Target, a TF-B3 domain-containing protein from Erythranthe guttata: MQRAAELLARLEQEYNLPSFVKCMLPSNVSQGFWLHLPKKFCTVNLPNEDTPVVLVDELGREHTTSYLLGRNGLSAGWRAFSMKHKLLKGDLLIFLLTEPCKFKVIHFF

Starting design, a 72-residue minibinder: SLAELRRELYRAMREDRYREVKRLAARIVRESERLARTASPEDREEIYREASRAYRRLAIYVEAYKARRARQ

Here is the predicted structure of the unmutated complex.
């Protein structure tokens, strides 16, 4: 217990992946099913073109979505992910970029 | 302030207060976006950098918490 801050820093080093958090809005999970991603994150970490993006859930299941550069967001495939995981307004999702165009998604409900 | 929210978040993690961690994380997301809208470019970079650091620690905490719950 003597170096809790040091332990957290070591764990952070192991998880030093580009990341962001989204708080679910009605437009993400019940109306329209569109997920905007942070623009700066996309500019730095995603291809400068429309491209498939894979979301890996906590059970290791892969969900392919369509990233649309012009909108900085996920469209096709996001609805299926949202419904499969029964996402609700107010839920938090942690996105960790583990591989090019592949995110591990942690659901914090 | 964001710095205070982050300190409270890290304390809640150390004390394993899951619901409090979620509440504080949601506040950090909202406050980071609010402050970044009117911040200078330099301040915006700092806001996002510190938020990203917090989000990585949050991921570690949440996974560890769920792993402990799964073993019970």
């Amino acid at each position: 217990m003597q170096r809790a801050a040091e332990l957290l820093a070591r764990l952070e080093q192991e998880y030093n992946l580009p990341s962001f958090v989204k708080c679910m809005l009605p437009s993400n999970v019940s109306q329209g099913f569109w997920l905007h991603l942070p623009k700066k994150f996309c500019t730095v970490n995603l291809p400068n073109e429309d491209t498939p993006v894979v979301l890996v859930d906590e059970l290791g299941r892969e969900h392919t979505t369509s990233y649309l550069l012009g909108r900085n967001g996920l469209s096709a495939g996001w609805r299926a992910f949202s419904m499969k995981h029964k996402l609700l307004k107010g839920d938090l999702l942690i996105f960790l970029l583990t591989e090019p165009c592949k995110f591990k998604v942690i659901h914090f409900f | 302030s964001l710095a205070e929210l982050r300190r409270e978040l890290y304390r809640a993690m150390r004390e394993d207060r899951y619901r409090e961690v979620k509440r504080l994380a949601a506040r950090i997301v909202r406050e980071s976006e609010r402050l970044a809208r009117t911040a200078s470019p330099e301040d915006r970079e700092e806001i996002y950098r510190e938020a990203s650091r917090a989000y990585r620690r949050l991921a570690i905490y949440v996974e560890a918490y769920k792993a402990r719950r799964a073993r019970q």

The site centers on target strands bearing the hydrophobic Val21, Leu92, Ile94, Ile106 and Phe108, with Leu11 and Tyr15 on a neighboring helix and the charged Lys40, Glu58 and Lys104 nearby. The binder meets it with helices 2 and 3. All structures and outcomes here are computed estimates that await experimental confirmation.

## Step 1: L58Y

Q: What happens when L58Y puts an aromatic ring on binder helix 3?

A: The variant ranks far worse. Leu58 rests against the target's Ile94 and Phe108, whereas with tyrosine the complex cannot be placed reliably. The larger, hydroxyl-tipped ring may not fit this hydrophobic spot.

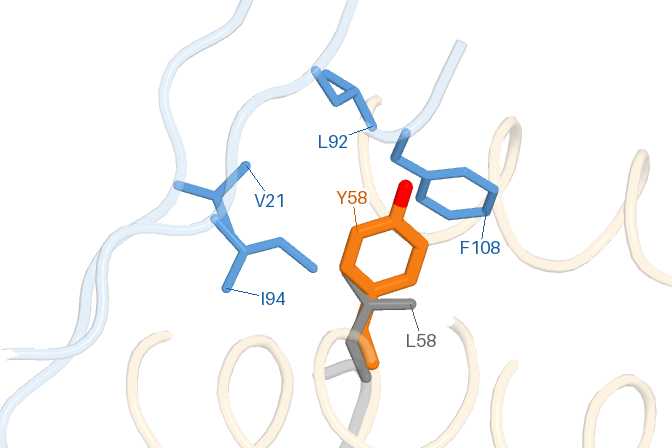
L58Y, overlaid on the earlier pose near Ile94 and Phe108, with the old side chain gray, the new one orange and target residues blue. Dashes in these pictures mark polar contacts in a single prediction; the text follows the consensus of the predictions, so the two can differ.

## Step 2: K22F

Q: How does K22F, on binder helix 2, fare?

A: It ranks far worse. Lys22 lies along the target's Phe108 and Phe109, so another ring might seem suitable, yet no dependable arrangement emerges. Lysine's flexibility or its charged tip may be needed.

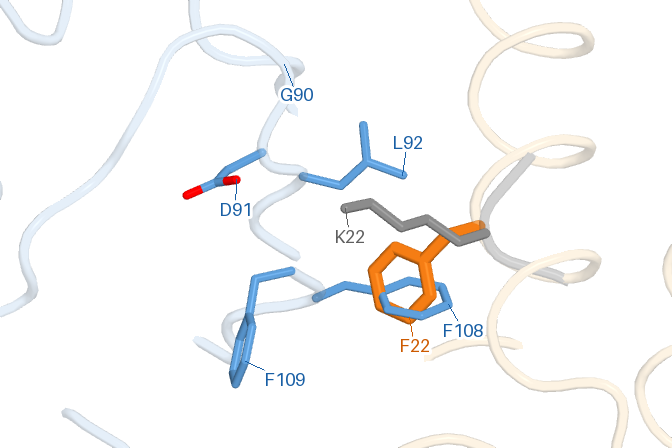
K22F, overlaid on the earlier pose near target Gly90, Asp91, Phe108 and Phe109.

## Step 3: K66E

Q: What does reversing a charge late in helix 3 with K66E do?

A: The design ranks worse. Lys66 forms a salt bridge with target Glu58 and a hydrogen bond to the backbone of His107. Glutamate would face a like charge and cannot donate that bond, which may explain why the binder's placement becomes uncertain.

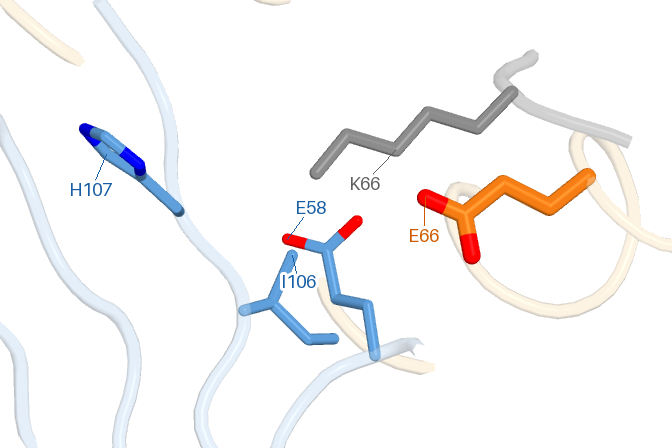
K66E beside target Glu58, Ile106 and His107.

## Step 4: K22M and E63R

Q: How do K22M on helix 2 and E63R on helix 3 perform together?

A: The pair ranks far worse, with no trustworthy model of the complex. Methionine removes the charge beside target Phe108 and Phe109. Arginine replaces a glutamate that touches target Ile106 and pairs with Lys104, inviting repulsion. Either mutation could be responsible.

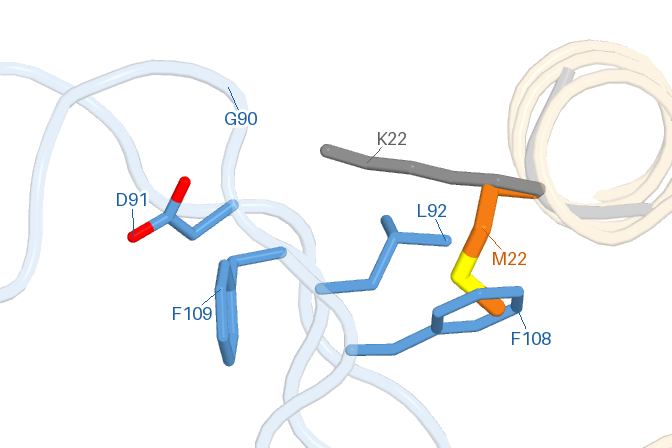
K22M, overlaid on the earlier pose near target Asp91, Phe108 and Phe109.

## Step 5: V29A

Q: What comes of trimming a helix 2 side chain with V29A?

A: This ranks better and becomes the running best. Alanine keeps valine's contact with target Val21, while binder Arg44 now reaches target Lys40 and binder Tyr55 reaches Ser19. The smaller residue may let the helices settle more closely against the target.

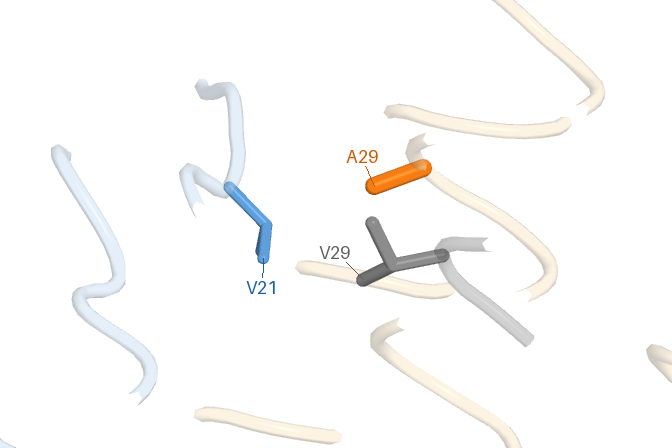
V29A next to target Val21.

## Step 6: L58K

Q: With Ala29 in place, how does L58K rank?

A: Far worse. Leucine's contacts with target Ile94 and Phe108 give way to an unresolved binding arrangement. Burying a charge among hydrophobic groups is costly, a likely cause here.

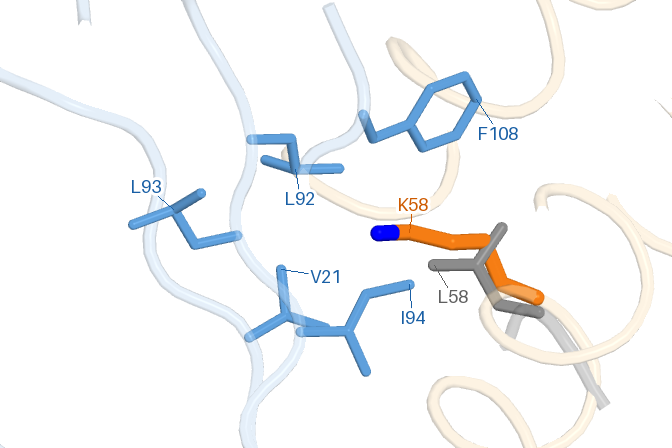
L58K, overlaid on the earlier pose near target Leu92, Ile94 and Phe108.

## Step 7: L58N

Q: What about L58N, which is uncharged and close to leucine in size?

A: It ranks far worse, again without a reliable placement. An amide needs hydrogen-bond partners, which the side chains of target Ile94 and Phe108 cannot supply. All three replacements add polarity, suggesting that this spot favors a purely hydrophobic residue.

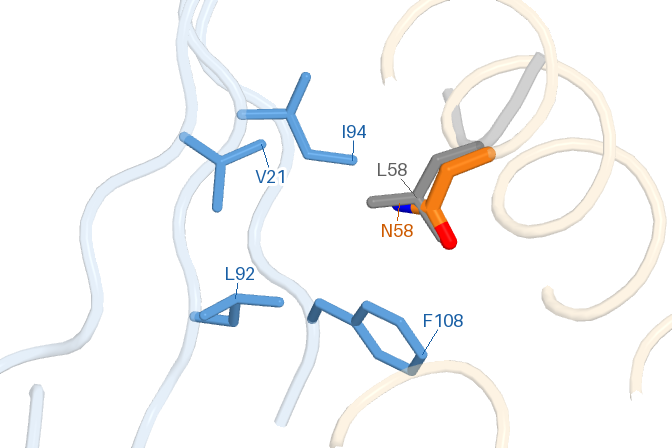
L58N, overlaid on the earlier pose near target Leu92, Ile94 and Phe108.

## Step 8: R53H

Q: Does R53H, on helix 3, change the ranking?

A: It ranks about the same and is not kept. Arg53 has no consistent partner on the target, and histidine only grazes Tyr15. Binder Ala26 picks up a contact with target Leu92, but position 53 itself appears peripheral.

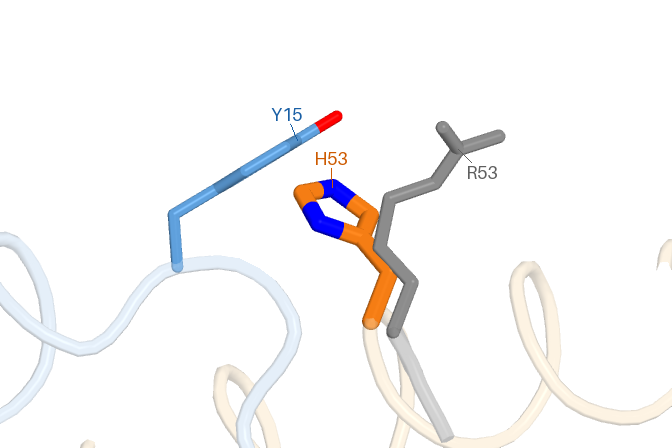
R53H near target Tyr15.

## Step 9: Y18R

Q: How does Y18R, exchanging a ring for a positive charge on helix 2, turn out?

A: The design ranks far better, giving a new running best. In this design both tyrosine and arginine lie against target Phe108 and hydrogen-bond to the backbone of Phe109, while binder Glu63 loses touch with Ile106. These contacts do not explain the gain, though arginine's charge may suit the nearby end of the target chain.

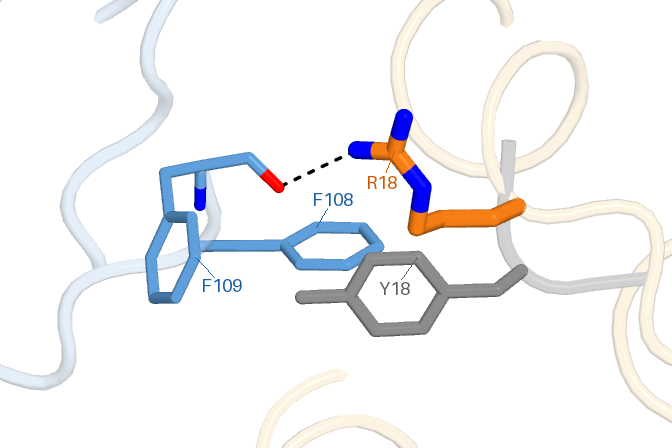
Y18R beside target Phe108 and Phe109.

## Step 10: R18L

Q: What if R18L makes that same position hydrophobic?

A: The result ranks far worse, so Arg18 stays. Leucine still touches target Phe108 but loses the hydrogen bond to the Phe109 backbone. Tyrosine and arginine both make that bond, so a long side chain with a donor seems valuable.

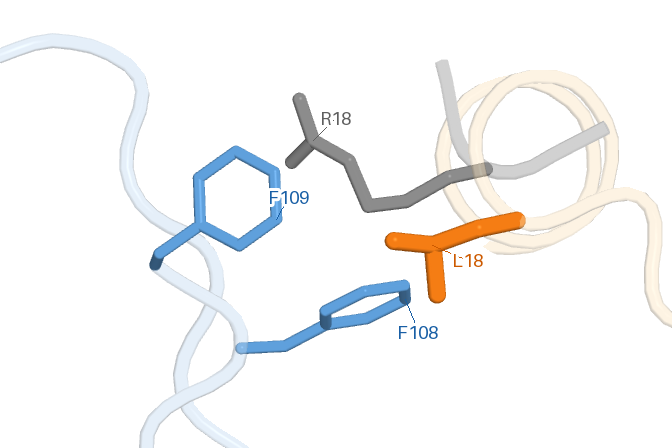
R18L beside target Phe108 and Phe109.

## Step 11: Y55K

Q: Where does Y55K, in the middle of helix 3, leave the design?

A: It ranks far worse. Tyr55 covers target Ser19, Phe20 and Val21, and with lysine the binder has no convincing position. A thin, charged chain probably cannot replace a broad ring across this strand.

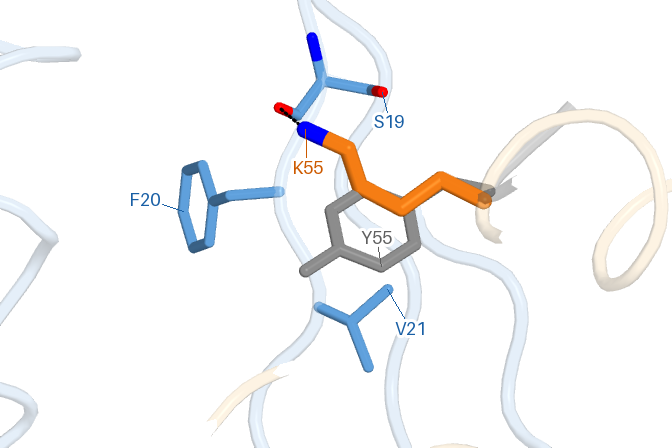
Y55K beside target Ser19, Phe20 and Val21.

## Step 12: Y48M and S52T

Q: What follows from Y48M and S52T, one turn apart on helix 3?

A: Together they rank better, and both join the running best. Methionine takes over tyrosine's contact with target Lys40, and threonine, like serine, just brushes Leu17 and Ser19. Binder Arg56 and Glu63 lose hydrogen bonds to target Asn16 and Tyr15, respectively, and Glu63 nears the like-charged Glu58. The contacts offer no clear reason for the gain, and neither mutation can be credited alone.

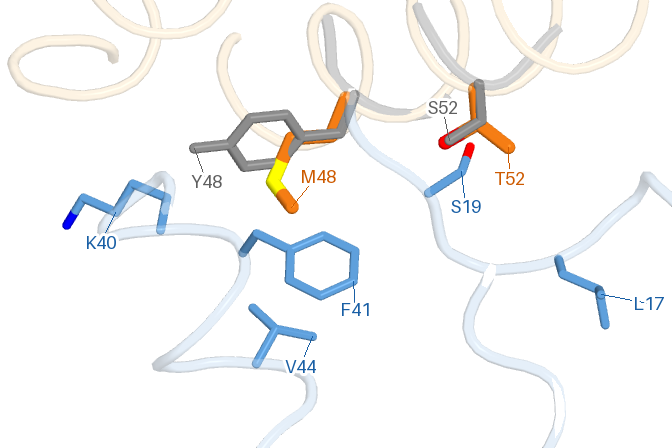
Y48M and S52T near target Leu17, Ser19 and Lys40.

## Step 13: E33H and R56V

Q: How does the design respond to E33H on helix 2 with R56V on helix 3?

A: It ranks worse. Histidine gives up glutamate's contact with target Pro38. Valine only skims Leu17 and Leu96, whereas arginine lies along Tyr15 and Asn16. Binder Ala59 and Ile60 also lose Tyr15, and Ala26 loses Cys23. These losses plausibly outweigh a regained salt bridge from binder Glu63 to Lys104, though the two mutations cannot be separated.

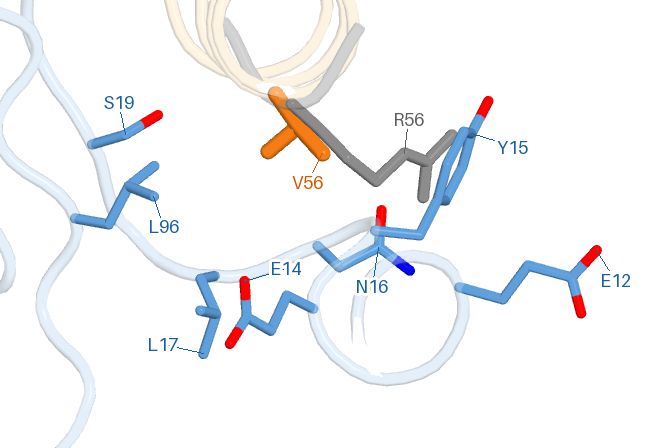
R56V near target Tyr15, Asn16, Leu17 and Leu96.

## Step 14: V62Y

Q: What is the effect of enlarging a helix 3 residue with V62Y?

A: The variant ranks far worse. Tyrosine keeps valine's contacts with target Ile106 and Phe108 and adds hydrogen bonds to the backbone of His107 and Phe109. However, binder Lys22 loses Gly90 and Asp91, and binder Lys66 loses its bond to His107. The ring seems to make its contacts at the expense of both lysines.

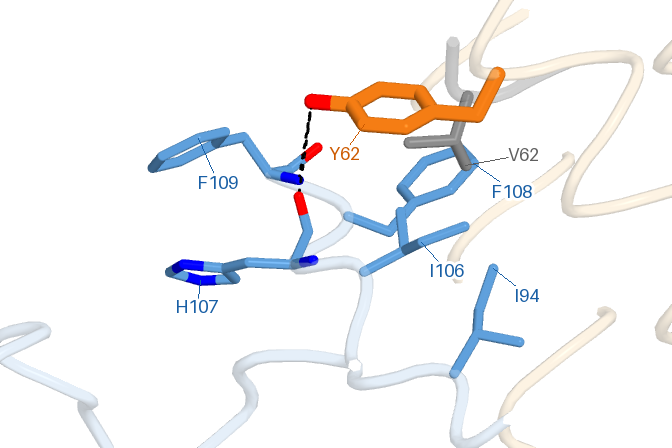
V62Y among target Ile106, His107, Phe108 and Phe109.

## Step 15: K66E

Q: How does K66E fare on the current running best?

A: This time it ranks far worse. Glutamate makes only glancing contact with target Phe109, giving up the Glu58 salt bridge and the His107 backbone bond. Binder Glu63 pairs with Lys104, apparently without compensating. Both tests point to a positive hydrogen-bond donor at position 66.

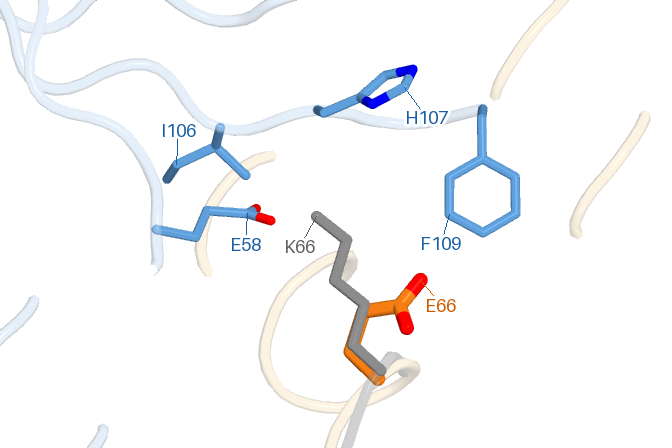
K66E near target Glu58, His107 and Phe109.

## Step 16: A36S

Q: What does adding a hydroxyl to helix 2 with A36S do?

A: The ranking is essentially unchanged, and Ala36 stays. Either residue sits at the fringe of target Lys40. Binder Arg56 and Glu63 regain polar contacts while binder Lys22 loses Asp91, so such shifts alone need not signal improvement.

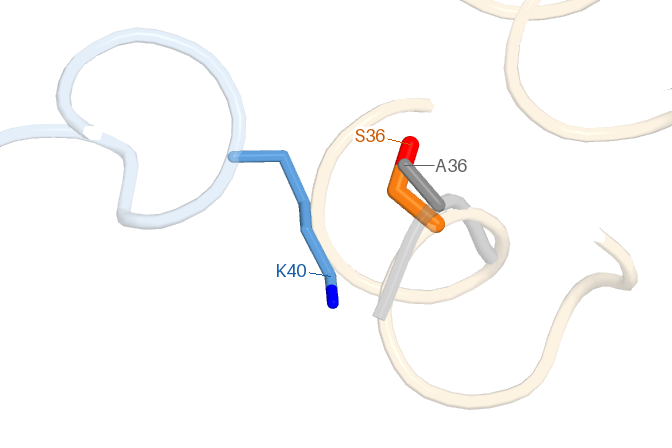
A36S near target Lys40.

## Step 17: I60V

Q: How does I60V, one carbon shorter on helix 3, compare?

A: It ranks better and is carried forward. Valine keeps isoleucine's contacts with target Leu11 and Glu12 but releases Tyr15. Binder Glu63 now hydrogen-bonds to Tyr15 and pairs with Lys104, and Arg56 bonds to Asn16. Those bonds also appear with A36S, which brings no gain, so an easier fit beside the target helix may matter more.

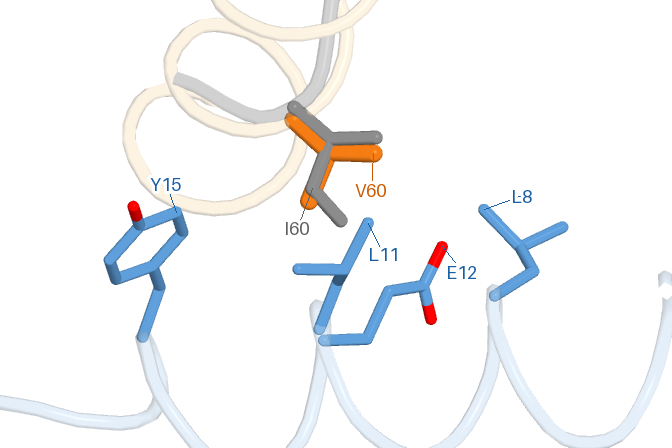
I60V beside target Leu11, Glu12 and Tyr15.

## Step 18: A59L

Q: What happens when A59L adds bulk next door?

A: The design ranks worse, and the mutation is dropped. Ala59 nestles against target Tyr15 and Ile94, whereas leucine meets Glu14 and Leu96 instead. New contacts form, but binder Lys22, Tyr55 and Arg56 lose their links to Gly90, Ser19 and Asn16, respectively. Leucine probably needs more room than this spot allows.

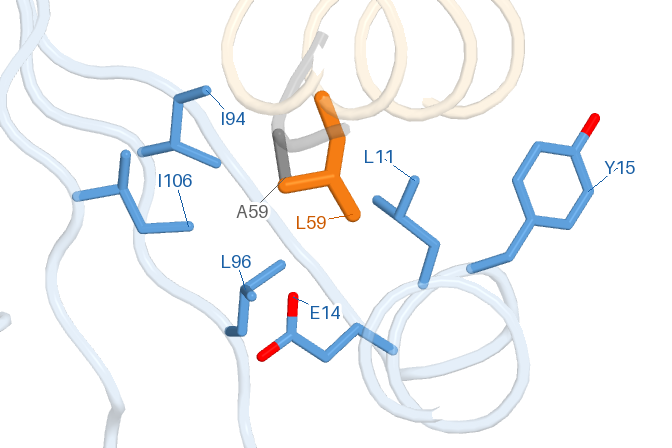
A59L among target Glu14, Tyr15, Ile94 and Leu96.

## The final design

The overall best comes from step 17 and carries Y18R, V29A, Y48M, S52T and I60V. It ranks far better than the start, and its interface is predicted with confidence.

Final sequence: SLAELRRELYRAMREDRRREVKRLAARIARESERLARTASPEDREEIMREATRAYRRLAVYVEAYKARRARQ

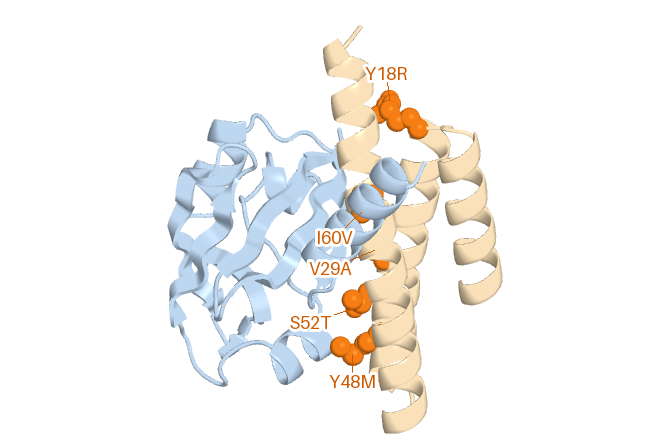
The final complex, with the target pale blue, the binder pale orange and side chains that differ from the start as orange spheres.

## What this target wants

The predictions favor a closely fitted hydrophobic center: binder Leu58 against target Ile94, Val62 against Ile106 and Phe108, and the Tyr55 ring across Ser19, Phe20 and Val21. Small side chains are preferred at binder positions 29, 59 and 60, facing target Val21, Ile94 and Leu11, respectively.

Around this center, the models favor long, positive hydrogen-bond donors. Binder Arg18 reaches the target's Phe109 backbone, Lys22 its Gly90 backbone, and Lys66 both Glu58 and the His107 backbone. Binder Arg56, Glu63 and the Met48 and Thr52 pair also look worth keeping, although they are tested only in double mutations. Positions 36 and 53 tolerate the substitutions tried.

The changes to avoid, on these predictions, are polar residues at binder position 58, lysine at 55, extra bulk at 59 or 62, hydrophobic replacements at 18 or 22, and a negative charge at 66.